The starting design is a 90-residue minibinder with three helices and two strands, directed against a DUF4230 domain-containing protein.

Target sequence, possibly a single domain of the protein: MIGAVVLAQYGVLGYKFGFWKEPTSSTKISVTVKKTLPITEINGLAVSTEKVIESEKDGLPIIGGKKMLIVASWKVKLGIDGSKIKLTTGDSSNVIKAELPKLMVTSMEQVGTPHVYSQSGSLLDSYSSQDVLNAVNAKSRSVKSAVLNDEDYQKQTLDSIEGMLSSIINAAPGVAGNYKIEYSVAE

Starting binder sequence: MARRRRFRRDDREYLLNLLLNAKLELDGDREAAERFVESFLEALARFFRGEEVEFEFTFVDSNGRERRITVRFDDEFRRALEEWRRRRRR

Co-folded model of the target and the binder:
């Protein structure tokens, strides 16, 4: 479970402390770090969704057969923390192992303003702004969880990120046709 | 500083041209190619950790000549990658 960290450690640590064997006389490696950026998120999918909120739990029930509707929209982005990607070669099988961290919601934004309607479709403006805000905020949490746990959105997100990684890795000399890339998602 | 004129039309072409000479110089030296791949993967992982990394890989080809491959995971690469991804989302 910690094998990838050990390999990276030996490469960097051995070089830094001078006890790592020099490459064969035919190879030398020089690395320069130009700068370090604080942004490491990689987005894989953006989901636009619109929801109707129509429960008495989201506001006051309407006595007399009329109910209230709140229409709200969000944009949700799924992705990963790029700093937790682990890339290693397998032992002797010409395999590159790419371990991705768990998917996460990288952003969630409400789109526009919520609208309140009667059951008949008339726009209502007598509702308490706080009740509308509370209902929209409660719904946003369930929307966030639903998007994150949707298996199709998860697959689309992973396919996008894996496609990007495969394109970069297979562009390296000696990889395409010689290595198979195996993806996994960490726990 | 070279302009990005011929290679700006297609970000995939930019990525391929970045590595083209490296393929030609590693042909026929399996040990050097394996070491290059290991270094490439480590540099790429560092790039995703937010580092802008340039590494040079020096080896001796079958004719005894010293050869050099430079790989840059820098701001230009980051912008090209984001543009390439943007196109694929259409």
């Amino acid at each position: 479970m910690i094998g990838a960290v050990v390999l990276a450690q030996y490469g960097v640590l051995g070089y830094k402390f001078g006890f790592w064997k020099e490459p064969t006389s035919s190879t030398k490696i020089s690395v320069t770090v130009k700068k370090t950026l604080p942004i490491t998120e990689i987005n894989g999918l953006a989901v636009s969704t619109e929801k109707v909120i129509e429960s008495e739990k989201d506001g006051l029930p309407i006595i007399g057969g009329k109910k209230m509707l709140i229409v709200a929209s969000w944009k949700v982005k799924l992705g990963i923390d790029g700093s937790k990607i682990k890339l290693t070669t397998g032992d002797s099988s010409n395999v590159i192992k790419a371990e991705l961290p768990k998917l996460m919601v990288t952003s969630m934004e409400q789109v526009g303003t919520p609208h309140v309607y009667s059951q008949s479709g008339s726009l209502l403006d007598s509702y308490s702004s706080q009740d509308v805000l509370n209902a929209v905020n409660a719904k946003s949490r369930s929307v966030k969880s639903a998007v994150l746990n949707d298996e199709d959105y998860q697959k689309q997100t992973l396919d996008s990120i894996e496609g990007m990684l495969s394109s970069i890795i297979n562009a390296a000399p000696g990889v395409a046709g010689n290595y198979k890339i195996e993806y996994s998602v960490a726990e | 500083m070279a302009r990005r004129r011929r290679f700006r039309r297609d970000d995939r072409e930019y990525l391929l041209n970045l590595l083209l000479n490296a393929k030609l110089e590693l042909d026929g030296d399996r040990e050097a190619a394996e070491r290059f791949v290991e270094s490439f993967l480590e540099a790429l992982a560092r790039f995703f950790r937010g580092e802008e990394v340039e590494f040079e890989f020096t080896f001796v080809d079958s004719n005894g000549r010293e050869r050099r491959i430079t790989v840059r995971f820098d701001d230009e690469f980051r912008r090209a990658l984001e543009e390439w991804r943007r196109r694929r989302r259409r």

Binder strand 1 runs along a target strand, making backbone hydrogen bonds from target S26 to K35. Helix 2 lays V37, F40, L41, L44 and F48 on a largely hydrophobic surface that includes target I85, L87, I168, I169 and V175. Helix 3 rests against target M164, S167 and I168, while helix 1 meets a loop at target P173. Residues belong to the binder unless marked as the target's. All structures and binding effects here are computational estimates that experiments would have to confirm.

## Design 1

Replacing A with L at position 22, R with A at position 78 and W with F at position 84 is predicted to be severely damaging. Originally, A22 in helix 1 meets target P173, while R78 and W84 in helix 3 meet target L37 and S167, respectively. The variant cannot be placed reliably. Crowding at 22 or lost coverage along helix 3 could be responsible, but the effects cannot be separated.

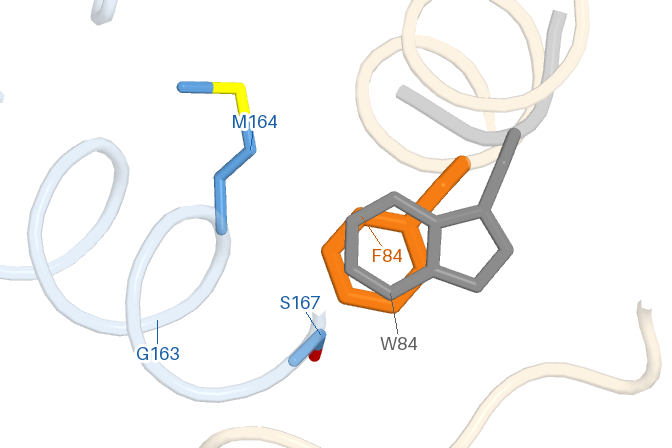
W to F at position 84 is shown near target G163, M164 and S167, with the old side chain gray, the new one orange and target residues blue. The close-ups each come from a single predicted structure, whose polar contacts are dashed; only those that persist from model to model count as bonds in the text.

## Design 2

L to F at position 19 is expected to help. The leucine in helix 1 only grazes target A172, whereas phenylalanine lies against target A171, A172 and P173, and the binder shifts its seating. These small, nonpolar residues probably offer a good surface for a broad aromatic ring. This design becomes the running best, carrying F19 forward.

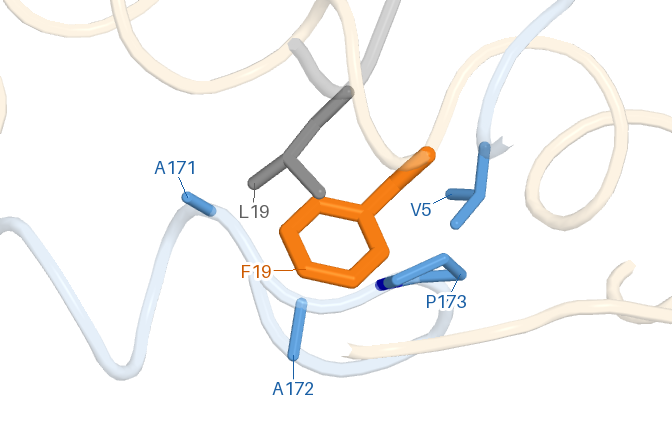
L to F at position 19 is shown with target A171, A172 and P173.

## Design 3

Together, A to V at position 22, L to F at position 41 and V to I at position 53 are predicted to diminish binding sharply. In the running best, A22 adjoins target P173, L41 sits among target L87, I96 and I169, and V53 skims the target strand. No dependable complex emerges. Each replacement adds bulk, so crowding is plausible, though its location is unresolved.

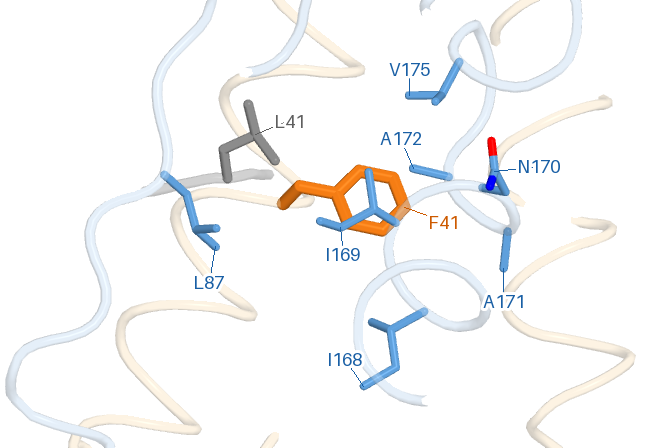
L to F at position 41 is overlaid on the earlier pose, near target L87, I169 and V175.

## Design 4

The combination of L to F at position 15, W to L at position 84 and R to H at position 88 is superior by the score. In helix 1, position 15 trades target S167 and A171 for the more hydrophobic target I168. In helix 3, L84 retains the tryptophan's contacts with target M164 and S167 and also reaches target I168. Whereas R88 has no consistent partner, H88 lies against target S160, G163 and M164, hydrogen bonding to target S167 and the backbone of target G163.

Glycine leaves the target helix accessible, which may suit a compact, polar ring. The gains apparently outweigh F48's lost contact with target M164, although no single replacement can take the credit. All three pass into the running best.

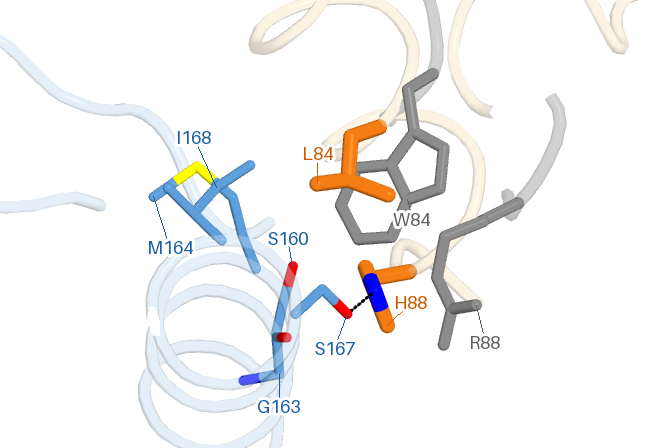
W to L at position 84 and R to H at position 88 appear with target S160, G163, M164, S167 and I168.

## Design 5

L to F at position 26, F to W at position 40 and R to K at position 89 are jointly expected to hurt greatly. Beforehand, L26 touches target P173, F40 fits against target I169 and A172, and R89 is peripheral. The variant's placement is uncertain. Larger rings may overfill the space where the target helix ends, but no individual replacement is shown to be at fault.

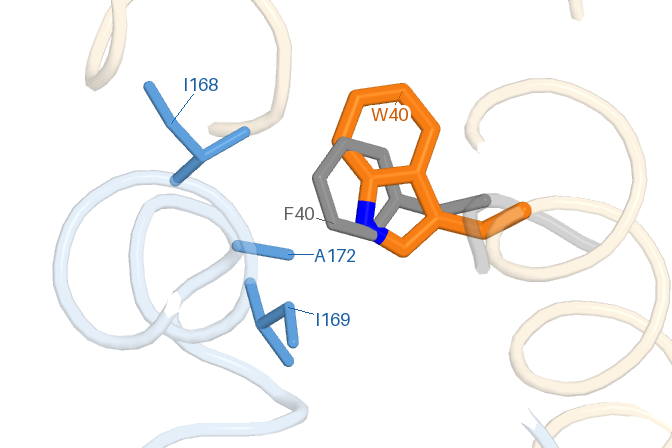
F to W at position 40 is shown beside target I168, I169 and A172.

## Design 6

F to W at position 36 is far inferior by the score. This helix 2 residue stays on target P173 and adds a hydrogen bond to its backbone. Elsewhere, despite some gains, L26 loses target P173, V37 loses target G174 and L84 loses target I168. Accommodating the larger indole seems to cost more in surrounding packing than the hydrogen bond returns.

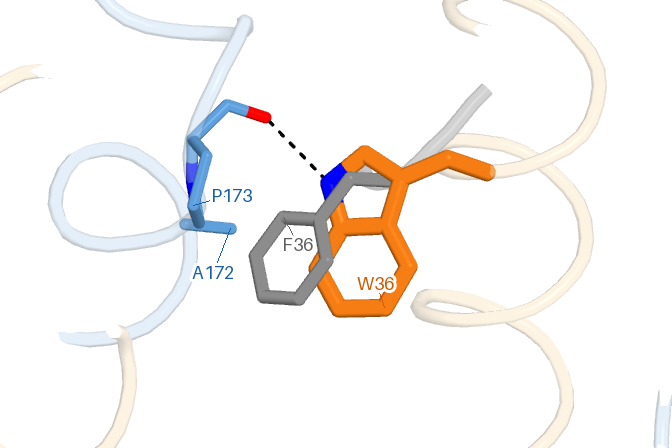
F to W at position 36 appears with target A172 and P173.

## Design 7

D to E at position 75 is predicted to be tolerated, with essentially no change. The aspartate in helix 3 forms a salt bridge with target K35 that the longer glutamate does not maintain, suggesting that this ion pair contributes little. The running best keeps D75.

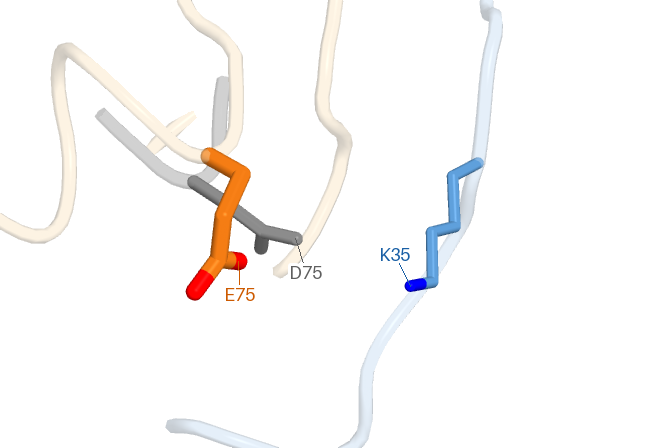
D to E at position 75 is shown with target K35.

## Design 8

A large loss of binding is predicted for F to M at position 48. At the end of helix 2, phenylalanine nestles among target I42, G82, I85 and L165, with a backbone hydrogen bond to target S83. Methionine yields no trustworthy arrangement. Although hydrophobic, its flexible chain probably fills this pocket less well than a rigid ring.

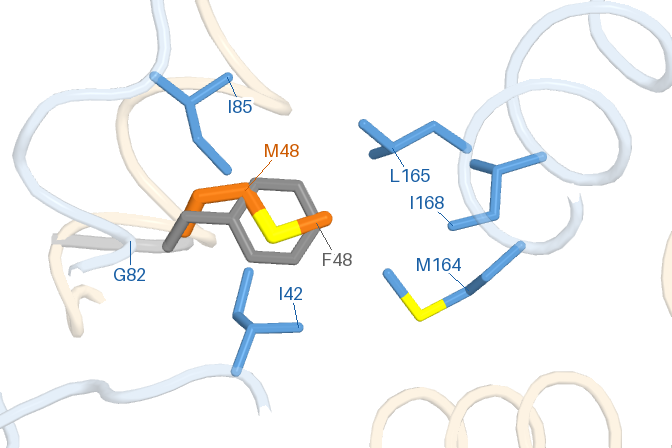
F to M at position 48 is shown among target I42, G82, I85 and L165.

## Design 9

V to A at position 53, F to L at position 59 and R to I at position 89 are predicted to be strongly damaging as a set. In strand 1, V53 covers target V31 and V33, and F59 covers target T27; their smaller successors only brush the strand. I89 gains target N43 and G44, but F48 loses its hydrogen bond to target S83. Thinner packing along the paired strands may explain the combined result.

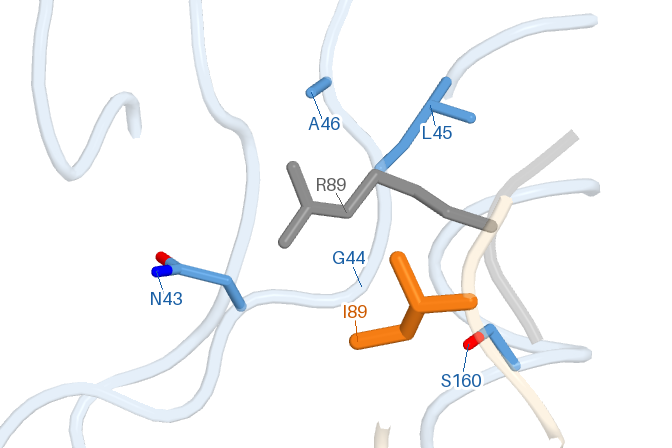
R to I at position 89 appears near target N43, G44, L45 and S160.

## Design 10

Combining D to Q at position 29, E to F at position 52 and H to T at position 88 is expected to hurt. Loop position 29 has no lasting target contact either way. In strand 1, F52 keeps the backbone bond to target K34 but gives up the glutamate's bonding and packing with target K35. T88 loses the histidine's packing and hydrogen bonds on the target helix. Either loss could matter.

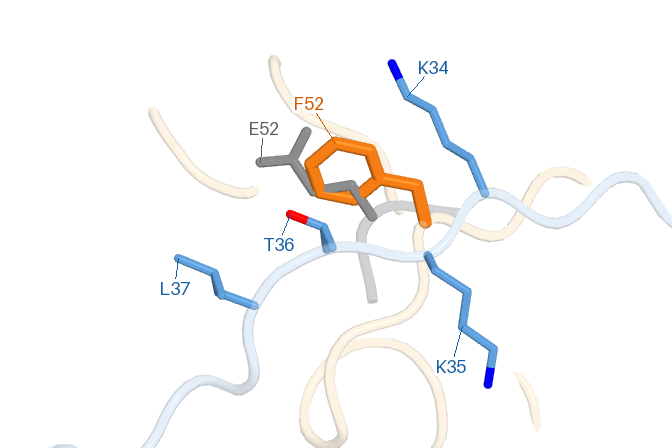
E to F at position 52 is shown with target K34, K35, T36 and L37.

## Design 11

With F to P at position 19, the design is inferior by the score. The ring's contacts with target A171, A172 and P173 disappear, and A22 also leaves target P173. Proline lacks the aromatic surface and may distort helix 1, consistent with the earlier predicted benefit of phenylalanine here.

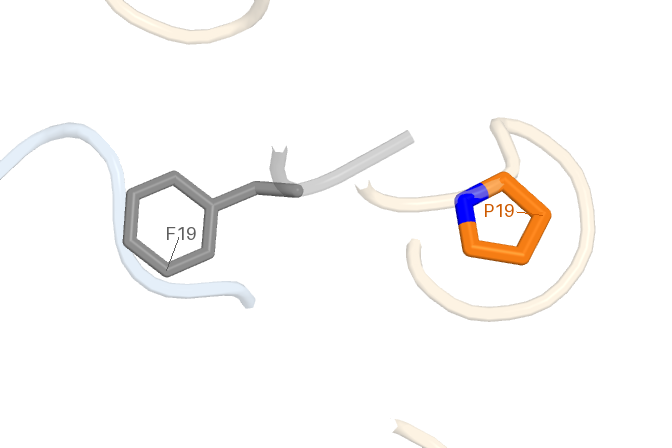
F to P at position 19 is shown with the old binder overlaid on the new pose and no target residue near enough to draw.

## Design 12

F to L at position 19, V to L at position 53 and F to W at position 59 together greatly diminish predicted binding. L19 relinquishes the patch around target A172, L53 holds target V31 but not V33, and W59 only grazes target T27. E54 also loses its salt bridge to target K34. Reversing the replacement from design 2 probably contributes, perhaps compounded by a poorer fit along the strand.

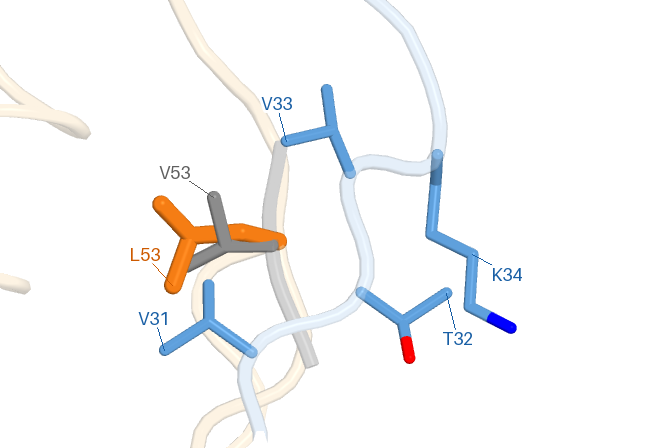
V to L at position 53 appears beside target V31, T32, V33 and K34.

## Design 13

V to F at position 37 is expected to hurt severely. Valine in helix 2 tucks against target G174, V175 and Y179, and the variant has no reliable position on the target. The site probably has room for a small branched side chain but not a phenyl ring.

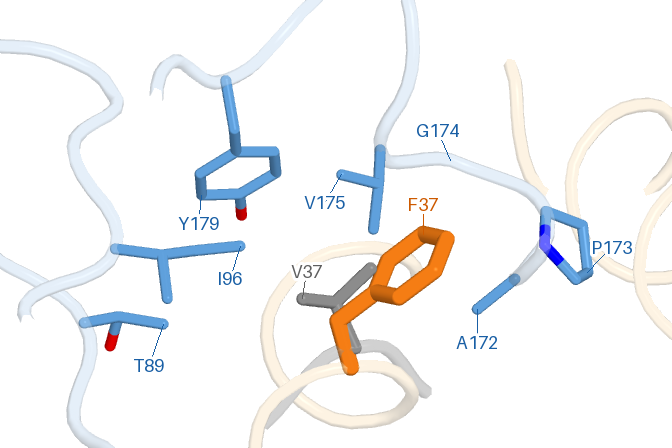
V to F at position 37 is overlaid on the earlier pose, among target I96, G174, V175 and Y179.

## Design 14

E to K at position 52 is predicted to be damaging. Lysine contacts target V33 and T36, but the backbone hydrogen bonds to target K34 and K35 are lost, as is that between F48 and target S83. Placing a positive charge near the target lysines may unsettle the strand pairing.

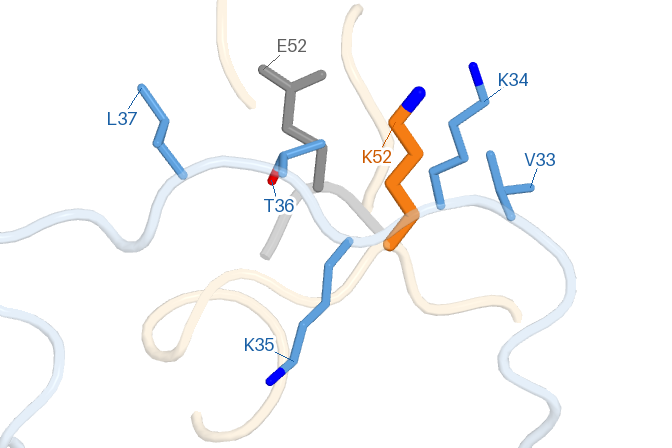
E to K at position 52 is shown along target V33 to L37.

## Design 15

By the score, R to L at position 35 is greatly inferior. Arginine in helix 2 lies against target T27; leucine preserves that contact and adds target I29. The contacts do not explain this result.

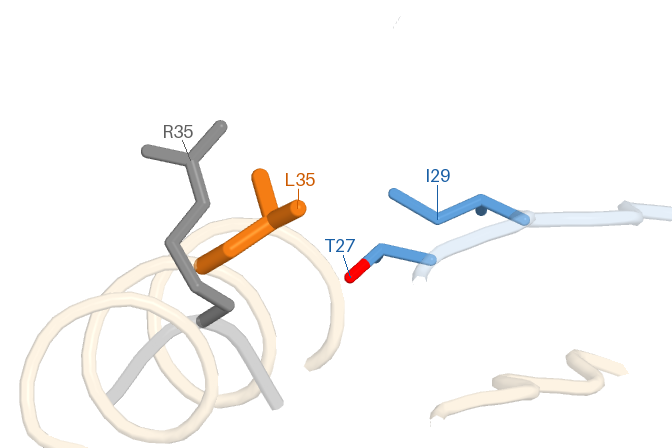
R to L at position 35 appears with target T27 and I29.

## Design 16

E to L at position 52 is predicted to diminish binding. Leucine retains the backbone bonds to target K34 and K35 and reaches target L37, but the binder shifts, separating L26 from target P173 and V37 from target G174. Since both leucine and lysine fare worse, glutamate's negative charge may be useful near the target lysines.

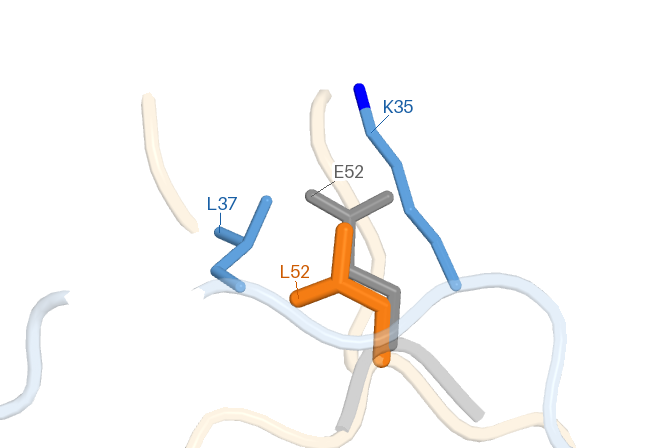
E to L at position 52 is shown beside target K35 and L37.

## Design 17

A to G at position 22, R to S at position 35 and E to Y at position 52 are collectively predicted to be very damaging. The original residues contact target P173, T27 and K35, respectively, and the variant cannot be positioned with confidence. Glycine and serine may weaken their helices, and tyrosine removes a negative charge, but their contributions remain unresolved.

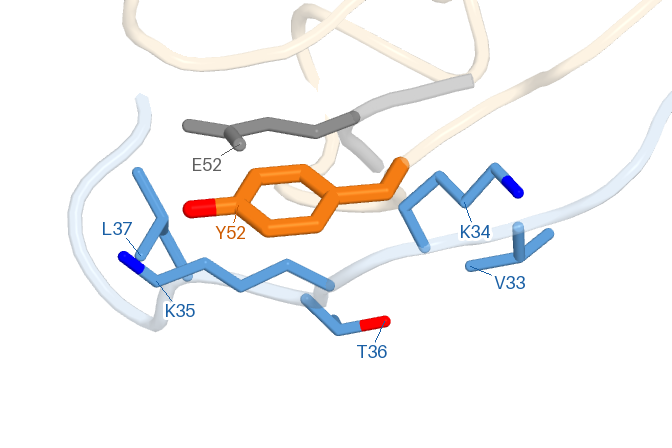
E to Y at position 52 is overlaid on the earlier pose, along target V33 to L37.

## The overall best and the target's preferences

Design 4 is the overall best, far superior to the start by the score. It carries L to F at positions 15 and 19, W to L at position 84 and R to H at position 88, and its interface is predicted with confidence.

Final binder sequence: MARRRRFRRDDREYFLNLFLNAKLELDGDREAAERFVESFLEALARFFRGEEVEFEFTFVDSNGRERRITVRFDDEFRRALEELRRRHRR

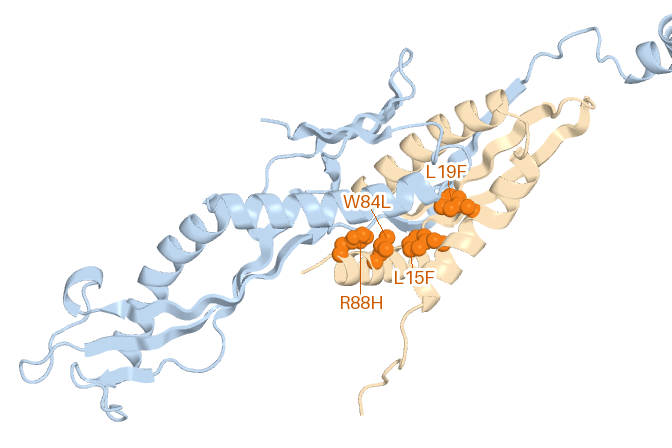
The final complex shows the target in pale blue and the binder in pale orange, with side chains that differ from the start as orange spheres.

The predictions favor a binder that pairs with the target strand and closely fits the adjacent hydrophobic surface. Helix 2 calls for compact V37 and aromatic F36 and F48, alongside nonpolar F40, L41 and L44, with arginine preferred to leucine at 35. Strand 1 favors acidic E52 and, on evidence from combined replacements only, hydrophobic V53 and F59. Helix 1 benefits from a phenyl ring at 19, over target A171 to P173. Nonpolar F15 and L84 near target I168, with hydrogen-bonding H88 near target G163 and S167, are favored as a group.

The predictions argue against larger rings at 36 or 37, methionine at 48, proline at 19 and loss of the negative charge at 52. An added hydrogen bond or hydrophobic contact is not expected to help if it disturbs the fit around it.